# A Minibinder for Acylphosphatase

An arginine sits at the heart of this site on a bilaterian acylphosphatase, in a helix just after a loop bearing glutamine, glycine, valine and phenylalanine. A 74-residue minibinder was modeled against it.

Target sequence: MSATKSVSVDFEIFGKVQGVFFRKYTQKRALNLGLGGFVMNTSKGTVVGRIEGEQKKVKDMKQWLEKTGSPKSRIDRAVFSEEKPMTQASASGNKEQKVALSKR

Starting binder: SNESEEERERRERFYEAFYEYLEMEGDGITNDELYRLYQFLREGDLDRFDRELRRLLRRPAIRRAFERFLRLIQ

Co-folded model of the target and the binder:
Amino acid sequence: MSATKSVSVDFEIFGKVQGVFFRKYTQKRALNLGLGGFVMNTSKGTVVGRIEGEQKKVKDMKQWLEKTGSPKSRIDRAVFSEEKPMTQASASGNKEQKVALSKR
Amino acid sequence: SNESEEERERRERFYEAFYEYLEMEGDGITNDELYRLYQFLREGDLDRFDRELRRLLRRPAIRRAFERFLRLIQ
Repeated sequence: MSATKSVSVDFEIFGKVQGVFFRKYTQKRALNLGLGGFVMNTSKGTVVGRIEGEQKKVKDMKQWLEKTGSPKSRIDRAVFSEEKPMTQASASGNKEQKVALSKR
Repeated sequence: SNESEEERERRERFYEAFYEYLEMEGDGITNDELYRLYQFLREGDLDRFDRELRRLLRRPAIRRAFERFLRLIQ
């Protein structure tokens, strides 16, 4: 029996979410929750990314992305993929990933 | 000035990189100031971006952030 299950979920957030420190706050909260992944701006004005880690913490992160965001953001809609089980945390830089502005 | 298209693209990439640094690592910039810089980049108005950035650089915290950024991209 495993009491802890790791999952991966992709997201896209719509609203006033670029230019308002959204990526900074997303990274900060993910780090505090022990989650990996990435977050980036898109050319169409949304923020996309992936969160990975303990399922209970991913649930927390999804709620924050949907209902809270950064202080000056306005979240109009949040879209999440199906949660996918993970057998191990991604070691390929998820914990060290930095937000990058999309080239466009 | 007689800036070539190639020179303009390099300037834009530099401003985008510094903007990203400010949004992620820079202290001392307000939300309103960051959003104005964002809008100038989105509109492709590099001249207004430059003027606003020069004004902001009078603030010591932002000047220190710019100096840190320059060291990182060497």

All structures and binding effects described here were computed, and none was tested by experiment. Each step mutated the parent, the best binder up to that point. The binder's first helix faced target Arg23, while its second lay along the target loop from Gln18 to Phe21.

## 1. p.Tyr19Phe

Binder Tyr19, in the first helix, packed against target Leu101. With phenylalanine there, predicted binding was far weaker, and no reliable pose emerged. The missing hydroxyl may have mattered, although the packing contact did not explain why.

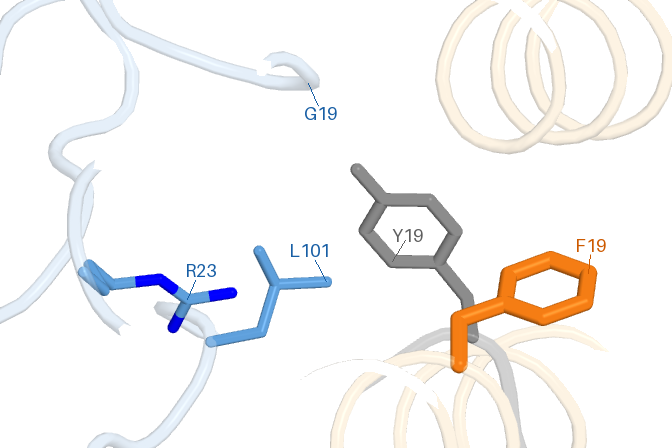
The p.Tyr19Phe variant overlaid on the parent's pose, with the old side chain gray, the new one orange, and target Gly19, Arg23 and Leu101 blue. Dashes in these pictures mark polar contacts in a single prediction; some don't hold up in repeat predictions, and the text doesn't count them.

## 2. p.Ser1Asp

The binder's N-terminal serine had no lasting contact with the target. The aspartate variant ranked about level with the parent and was not kept. It too stayed clear of the target, probably leaving its charge little to act on.

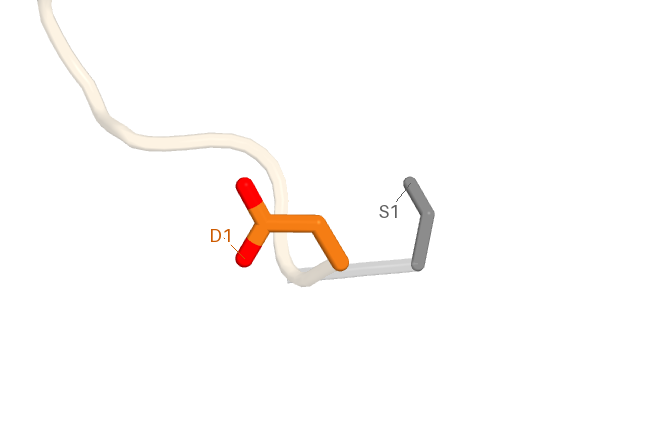
The p.Ser1Asp site, with the parent overlaid on the new pose and no target residue near enough to draw.

## 3. p.Arg42Leu

From the second helix, binder Arg42 hydrogen-bonded to target Gln18 and the backbone of target Ser43. Computed binding fell sharply with leucine, and the binder could not be placed confidently. A short, nonpolar side chain can make neither bond, which likely contributed.

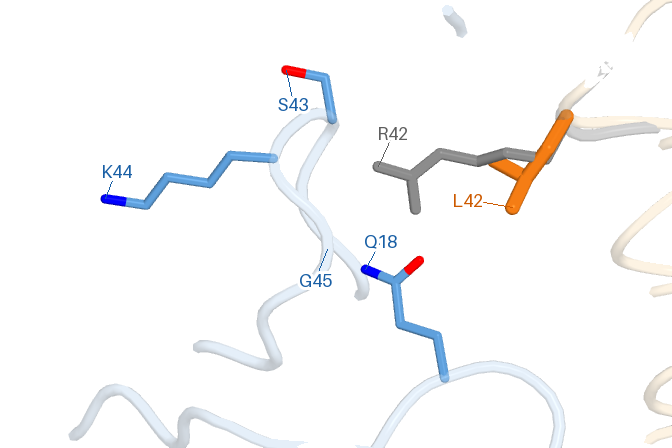
The p.Arg42Leu variant on the parent's pose, beside target Gln18, Ser43, Lys44 and Gly45.

## 4. p.Glu12Arg and p.Leu34Phe

Binder Glu12, in the first helix, made no steady target contact; Leu34, in the second, rested on target Gly19 and Phe21. The pair was expected to enhance affinity, and this design became the parent.

Arg12 remained uninvolved, while Phe34 kept leucine's partners. Binder Glu23 gained packing against target Arg23, and binder Asn31 lost contact with target Phe21. A flat ring may cover the exposed glycine backbone better, but this step could not apportion the credit.

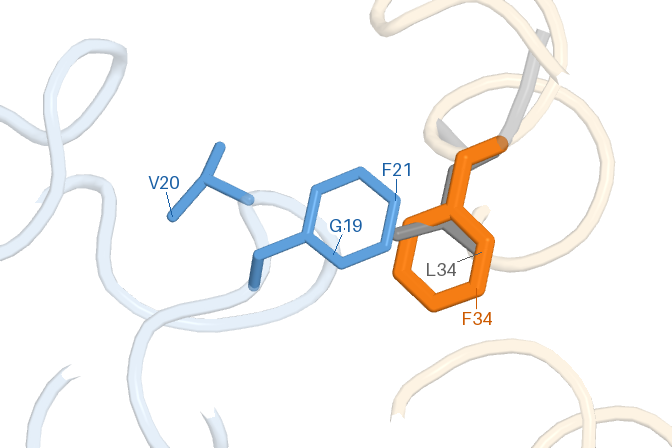
The p.Leu34Phe mutation beside target Gly19, Val20 and Phe21.

## 5. p.Phe34Met

Methionine replaced the binder ring lying over target Gly19 and Phe21. The variant ranked worse, so phenylalanine stayed. Met34 touched Phe21 but no longer Gly19, and binder Glu23 and Asn31 adjusted their contacts. A slender, flexible chain probably covered the loop less well.

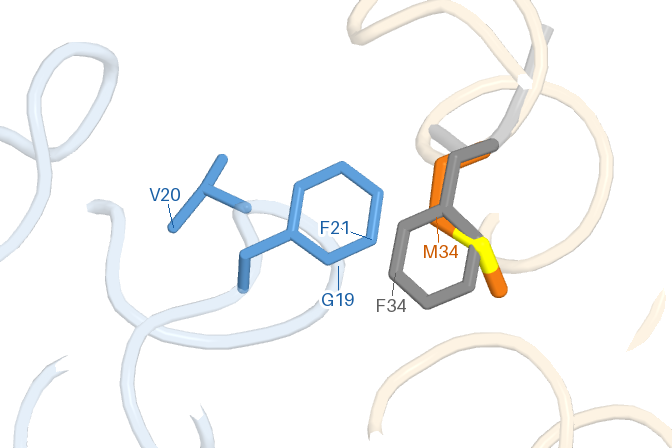
The p.Phe34Met mutation with target Gly19, Val20 and Phe21.

## 6. p.Glu23Gln and p.Tyr35Phe

Binder Glu23, in the first helix, packed against target Phe21 and Arg23, forming a salt bridge with the latter. Binder Tyr35, in the second, lay against target Lys16, Gly19 and Val20. Predicted binding became much weaker, with no dependable pose. Losing the charge, the hydroxyl or both could have been responsible.

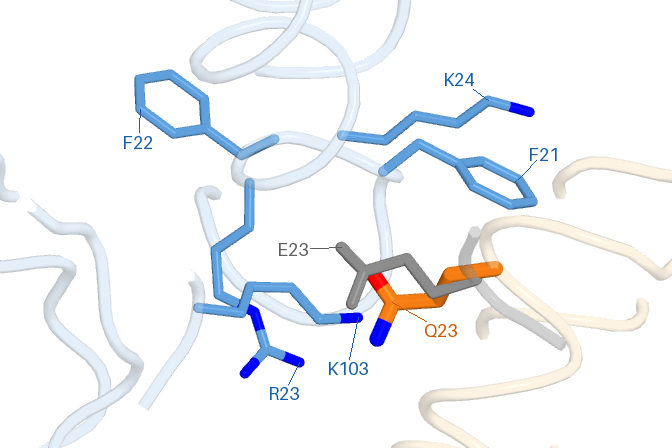
The p.Glu23Gln mutation, overlaid on the parent's pose near target Phe21, Arg23 and Lys24.

## 7. p.Glu23Ala and p.Tyr38Pro

The same salt-bridging glutamate was changed along with binder Tyr38, a second-helix residue that hydrogen-bonded to target Gln18 and packed against Gln18 and Gly19. The variant ranked far worse and found no convincing placement. Alanine cannot form a salt bridge and proline tends to disrupt helices, so either could have contributed.

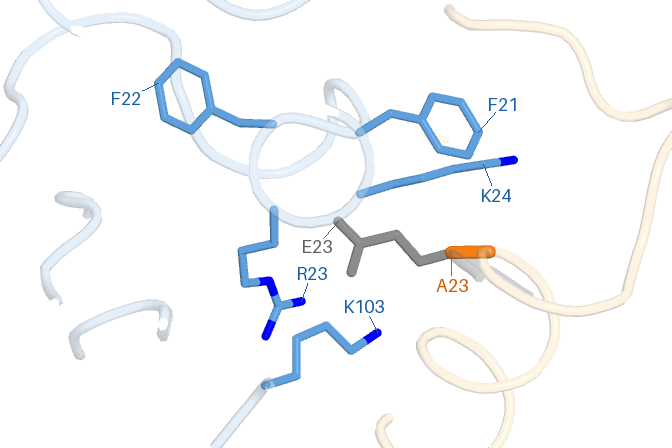
The p.Glu23Ala mutation, overlaid on the parent's pose near target Phe21, Arg23 and Lys24.

## 8. p.Tyr19Met and p.Tyr38Ile

In this parent, binder Tyr19 only grazed target Gly19 and Arg23, while Tyr38 held target Gln18 and Gly19. Replacing both was expected to reduce affinity greatly, and the pose became uncertain. Two rings and their hydroxyls disappeared together, so their separate costs were unknown.

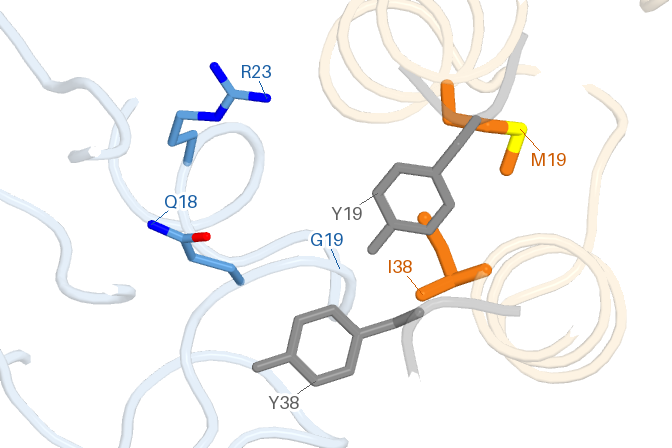
The p.Tyr19Met and p.Tyr38Ile mutations with target Gln18, Gly19 and Arg23.

## 9. p.Glu16Trp

Binder Glu16, in the first helix, had no persistent target partner. Computed binding went up with tryptophan, which was carried forward. Trp16 made no steady contact either, leaving the gain unexplained by the contacts.

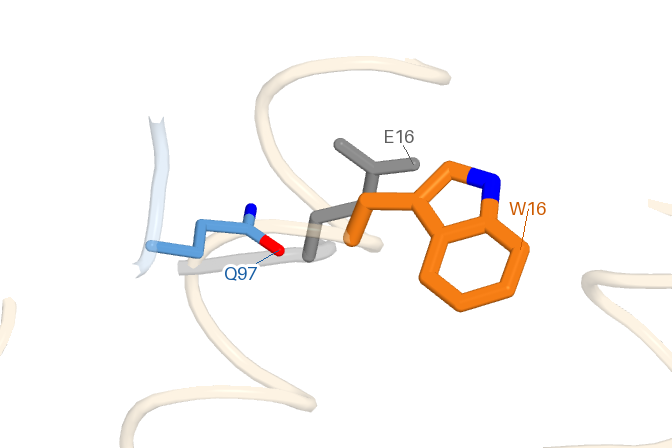
The p.Glu16Trp mutation near target Gln97.

## 10. p.Asn31Phe

Binder Asn31, in the second helix, touched target Lys72. Phenylalanine there ranked far below the parent. The ring reached target Val20, Phe21, Tyr25, Pro71 and Lys72, but the pose shifted. Its bulk probably displaced the binder, showing that more contacts need not mean a better fit.

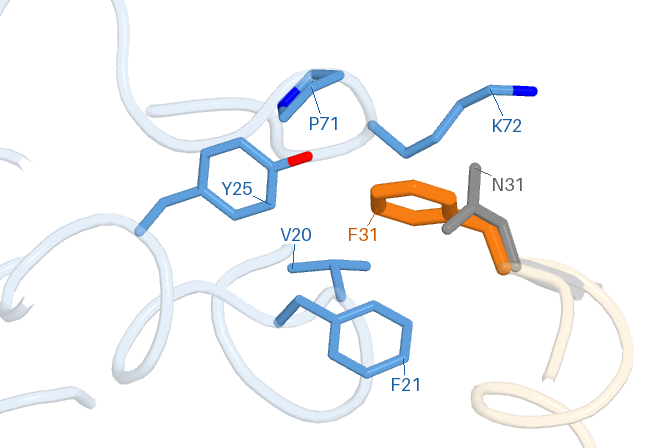
The p.Asn31Phe mutation among target Val20, Phe21, Tyr25, Pro71 and Lys72.

## 11. p.Phe34Leu

Binder Phe34, still covering target Gly19 and Phe21, was returned to leucine. Predicted binding was much weaker, and the reversion was dropped.

Leu34 retained both partners, but binder Glu23 lost its packing against target Arg23 and traded a hydrogen bond to that residue's backbone for one to Phe21's. Binder Trp16 and Asn31 picked up target Arg104 and Phe21, respectively. The ring apparently helped seat the wider interface, suggesting that it contributed to the gain in step 4.

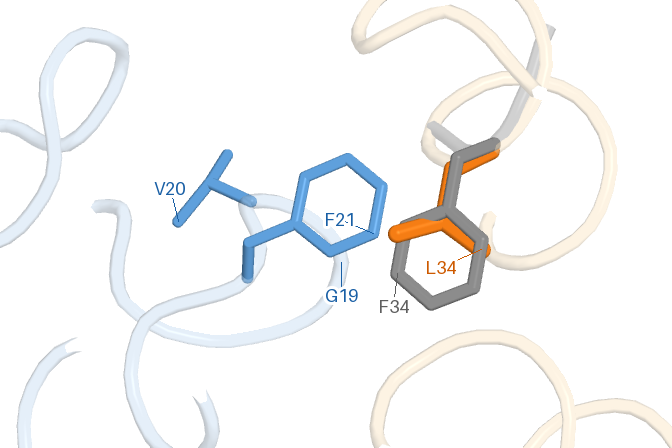
The p.Phe34Leu mutation beside target Gly19, Val20 and Phe21.

## 12. p.Tyr38Trp

Binder Tyr38 combined a hydrogen bond to target Gln18 with packing against Gln18 and Gly19. With tryptophan, computed binding went down steeply. All those contacts survived, so they did not account for the loss; the larger ring may have fitted less comfortably.

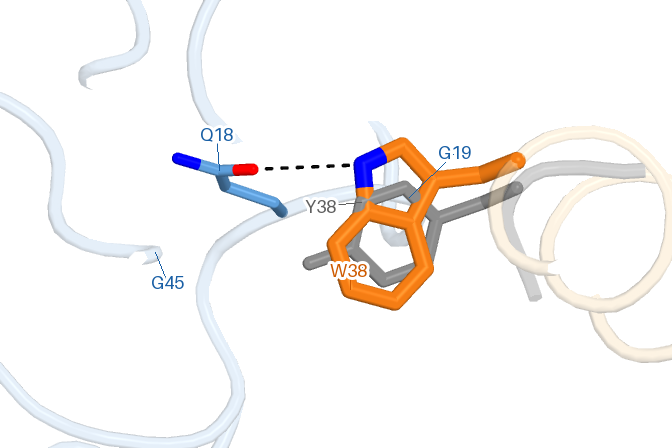
The p.Tyr38Trp mutation with target Gln18, Gly19 and Gly45.

## 13. p.Glu20Gln

Binder Glu20, in the first helix, made a salt bridge and a backbone hydrogen bond with target Arg23, and also hydrogen-bonded to target Asn41. Glutamine was expected to enhance affinity and entered the parent.

Gln20 kept both hydrogen bonds without the salt bridge. With binder Glu23 already pairing with the arginine, a second negative charge may not have repaid the cost of shedding its water.

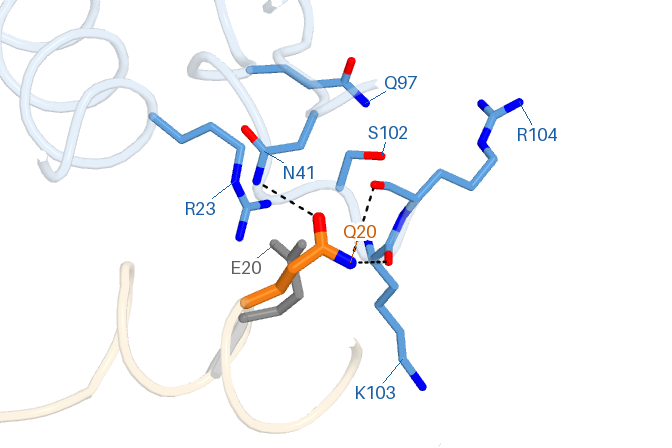
The p.Glu20Gln mutation with target Arg23, Asn41 and neighboring residues.

## 14. p.Gln20Tyr and p.Arg42Met

Binder Gln20 hydrogen-bonded to target Arg23 and Asn41, and binder Arg42 to the backbone of target Ser43. The double mutant ranked far worse.

Tyr20 merely packed against Arg23, and Met42 had no stable partner. Binder Tyr19 also lost its packing and hydrogen bond with target Gly19, and binder Glu23 its bond to the target Phe22 backbone. The depleted polar network was a likely cause, though neither mutation could be singled out.

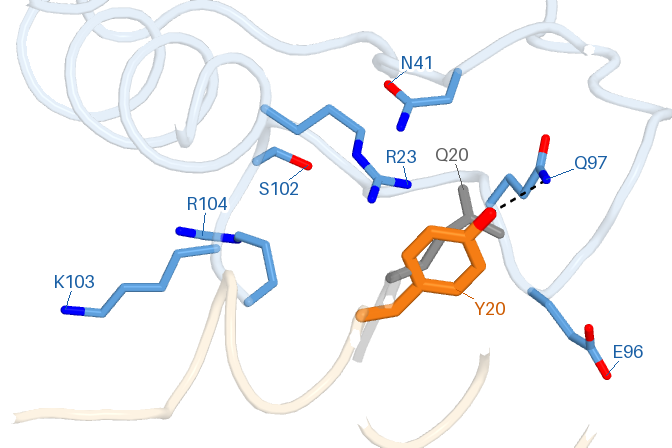
The p.Gln20Tyr mutation with target Arg23, Asn41 and neighboring residues.

## 15. p.Phe34His

Histidine replaced binder Phe34 over target Gly19 and Phe21. The change was expected to reduce affinity severely, and no trustworthy pose resulted. A smaller, polar ring presumably suited this greasy patch poorly.

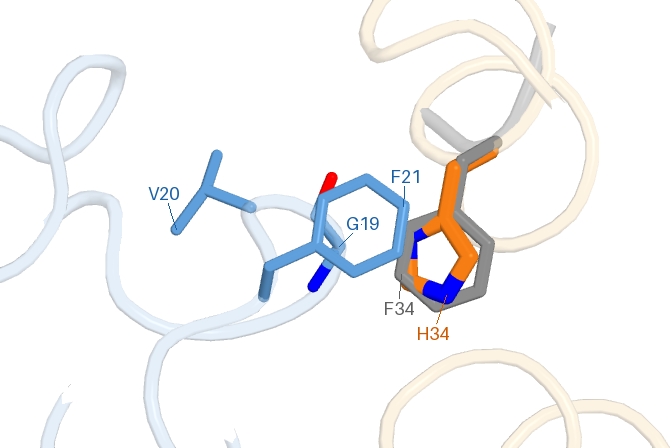
The p.Phe34His variant on the parent's pose, beside target Gly19, Val20 and Phe21.

## 16. p.Tyr38Pro

Binder Tyr38, the partner of target Gln18 and Gly19, became proline, this time alone. Predicted binding was far weaker, with no settled pose. Proline removed the ring and hydroxyl and probably distorted the helix. It might therefore have accounted for step 7 by itself.

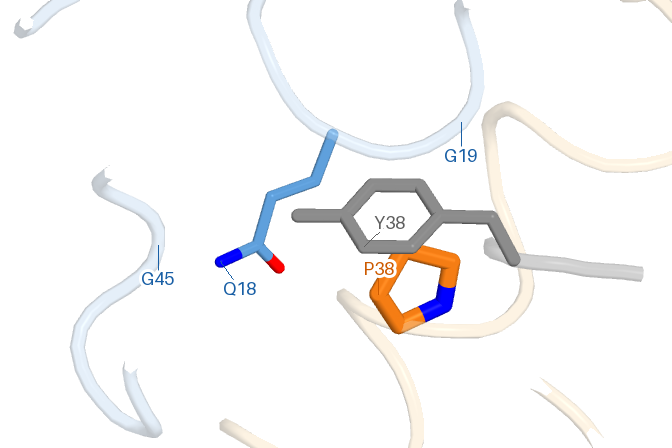
The p.Tyr38Pro mutation with target Gln18, Gly19 and Gly45.

## What the target favored

The best design came from step 13 and carried p.Glu12Arg, p.Glu16Trp, p.Glu20Gln and p.Leu34Phe. It ranked far better than the start, with a confidently predicted interface.

Final binder: SNESEEERERRRRFYWAFYQYLEMEGDGITNDEFYRLYQFLREGDLDRFDRELRRLLRRPAIRRAFERFLRLIQ

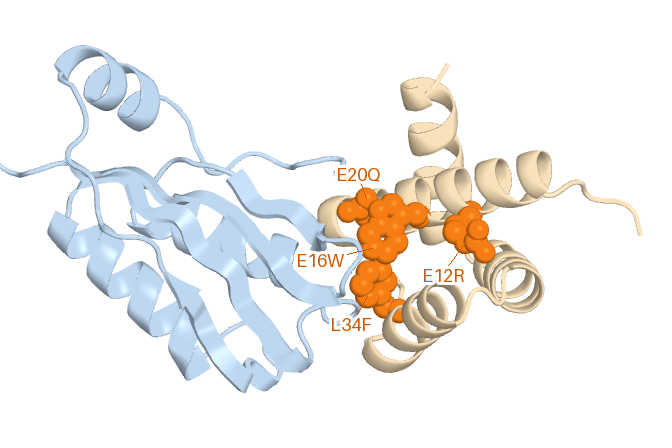
The final complex, with the target pale blue, the binder pale orange and the mutated side chains as orange spheres.

Along the target's loop, the predictions favored phenylalanine at binder position 34, tyrosine at 38 and the hydrogen-bonding Arg42. Binder Tyr35 packed there too, but was never changed alone.

Around target Arg23 and Asn41, they favored neutral, polar Gln20 beside the binder's salt-bridging Glu23, whose individual value was not isolated. Tyrosine was preferred at binder position 19, which hydrogen-bonded to the target Gly19 backbone, and tryptophan at 16, which packed against target Asn41 in the final model. Binder Met24, against target Arg23, Lys24, Gln27 and Leu101, went untested.

The predictions argued against a bulky ring at binder position 31, aliphatic or polar substitutes at 34, tryptophan or proline at 38, and loss of the hydrogen-bonding groups at 19 and 42.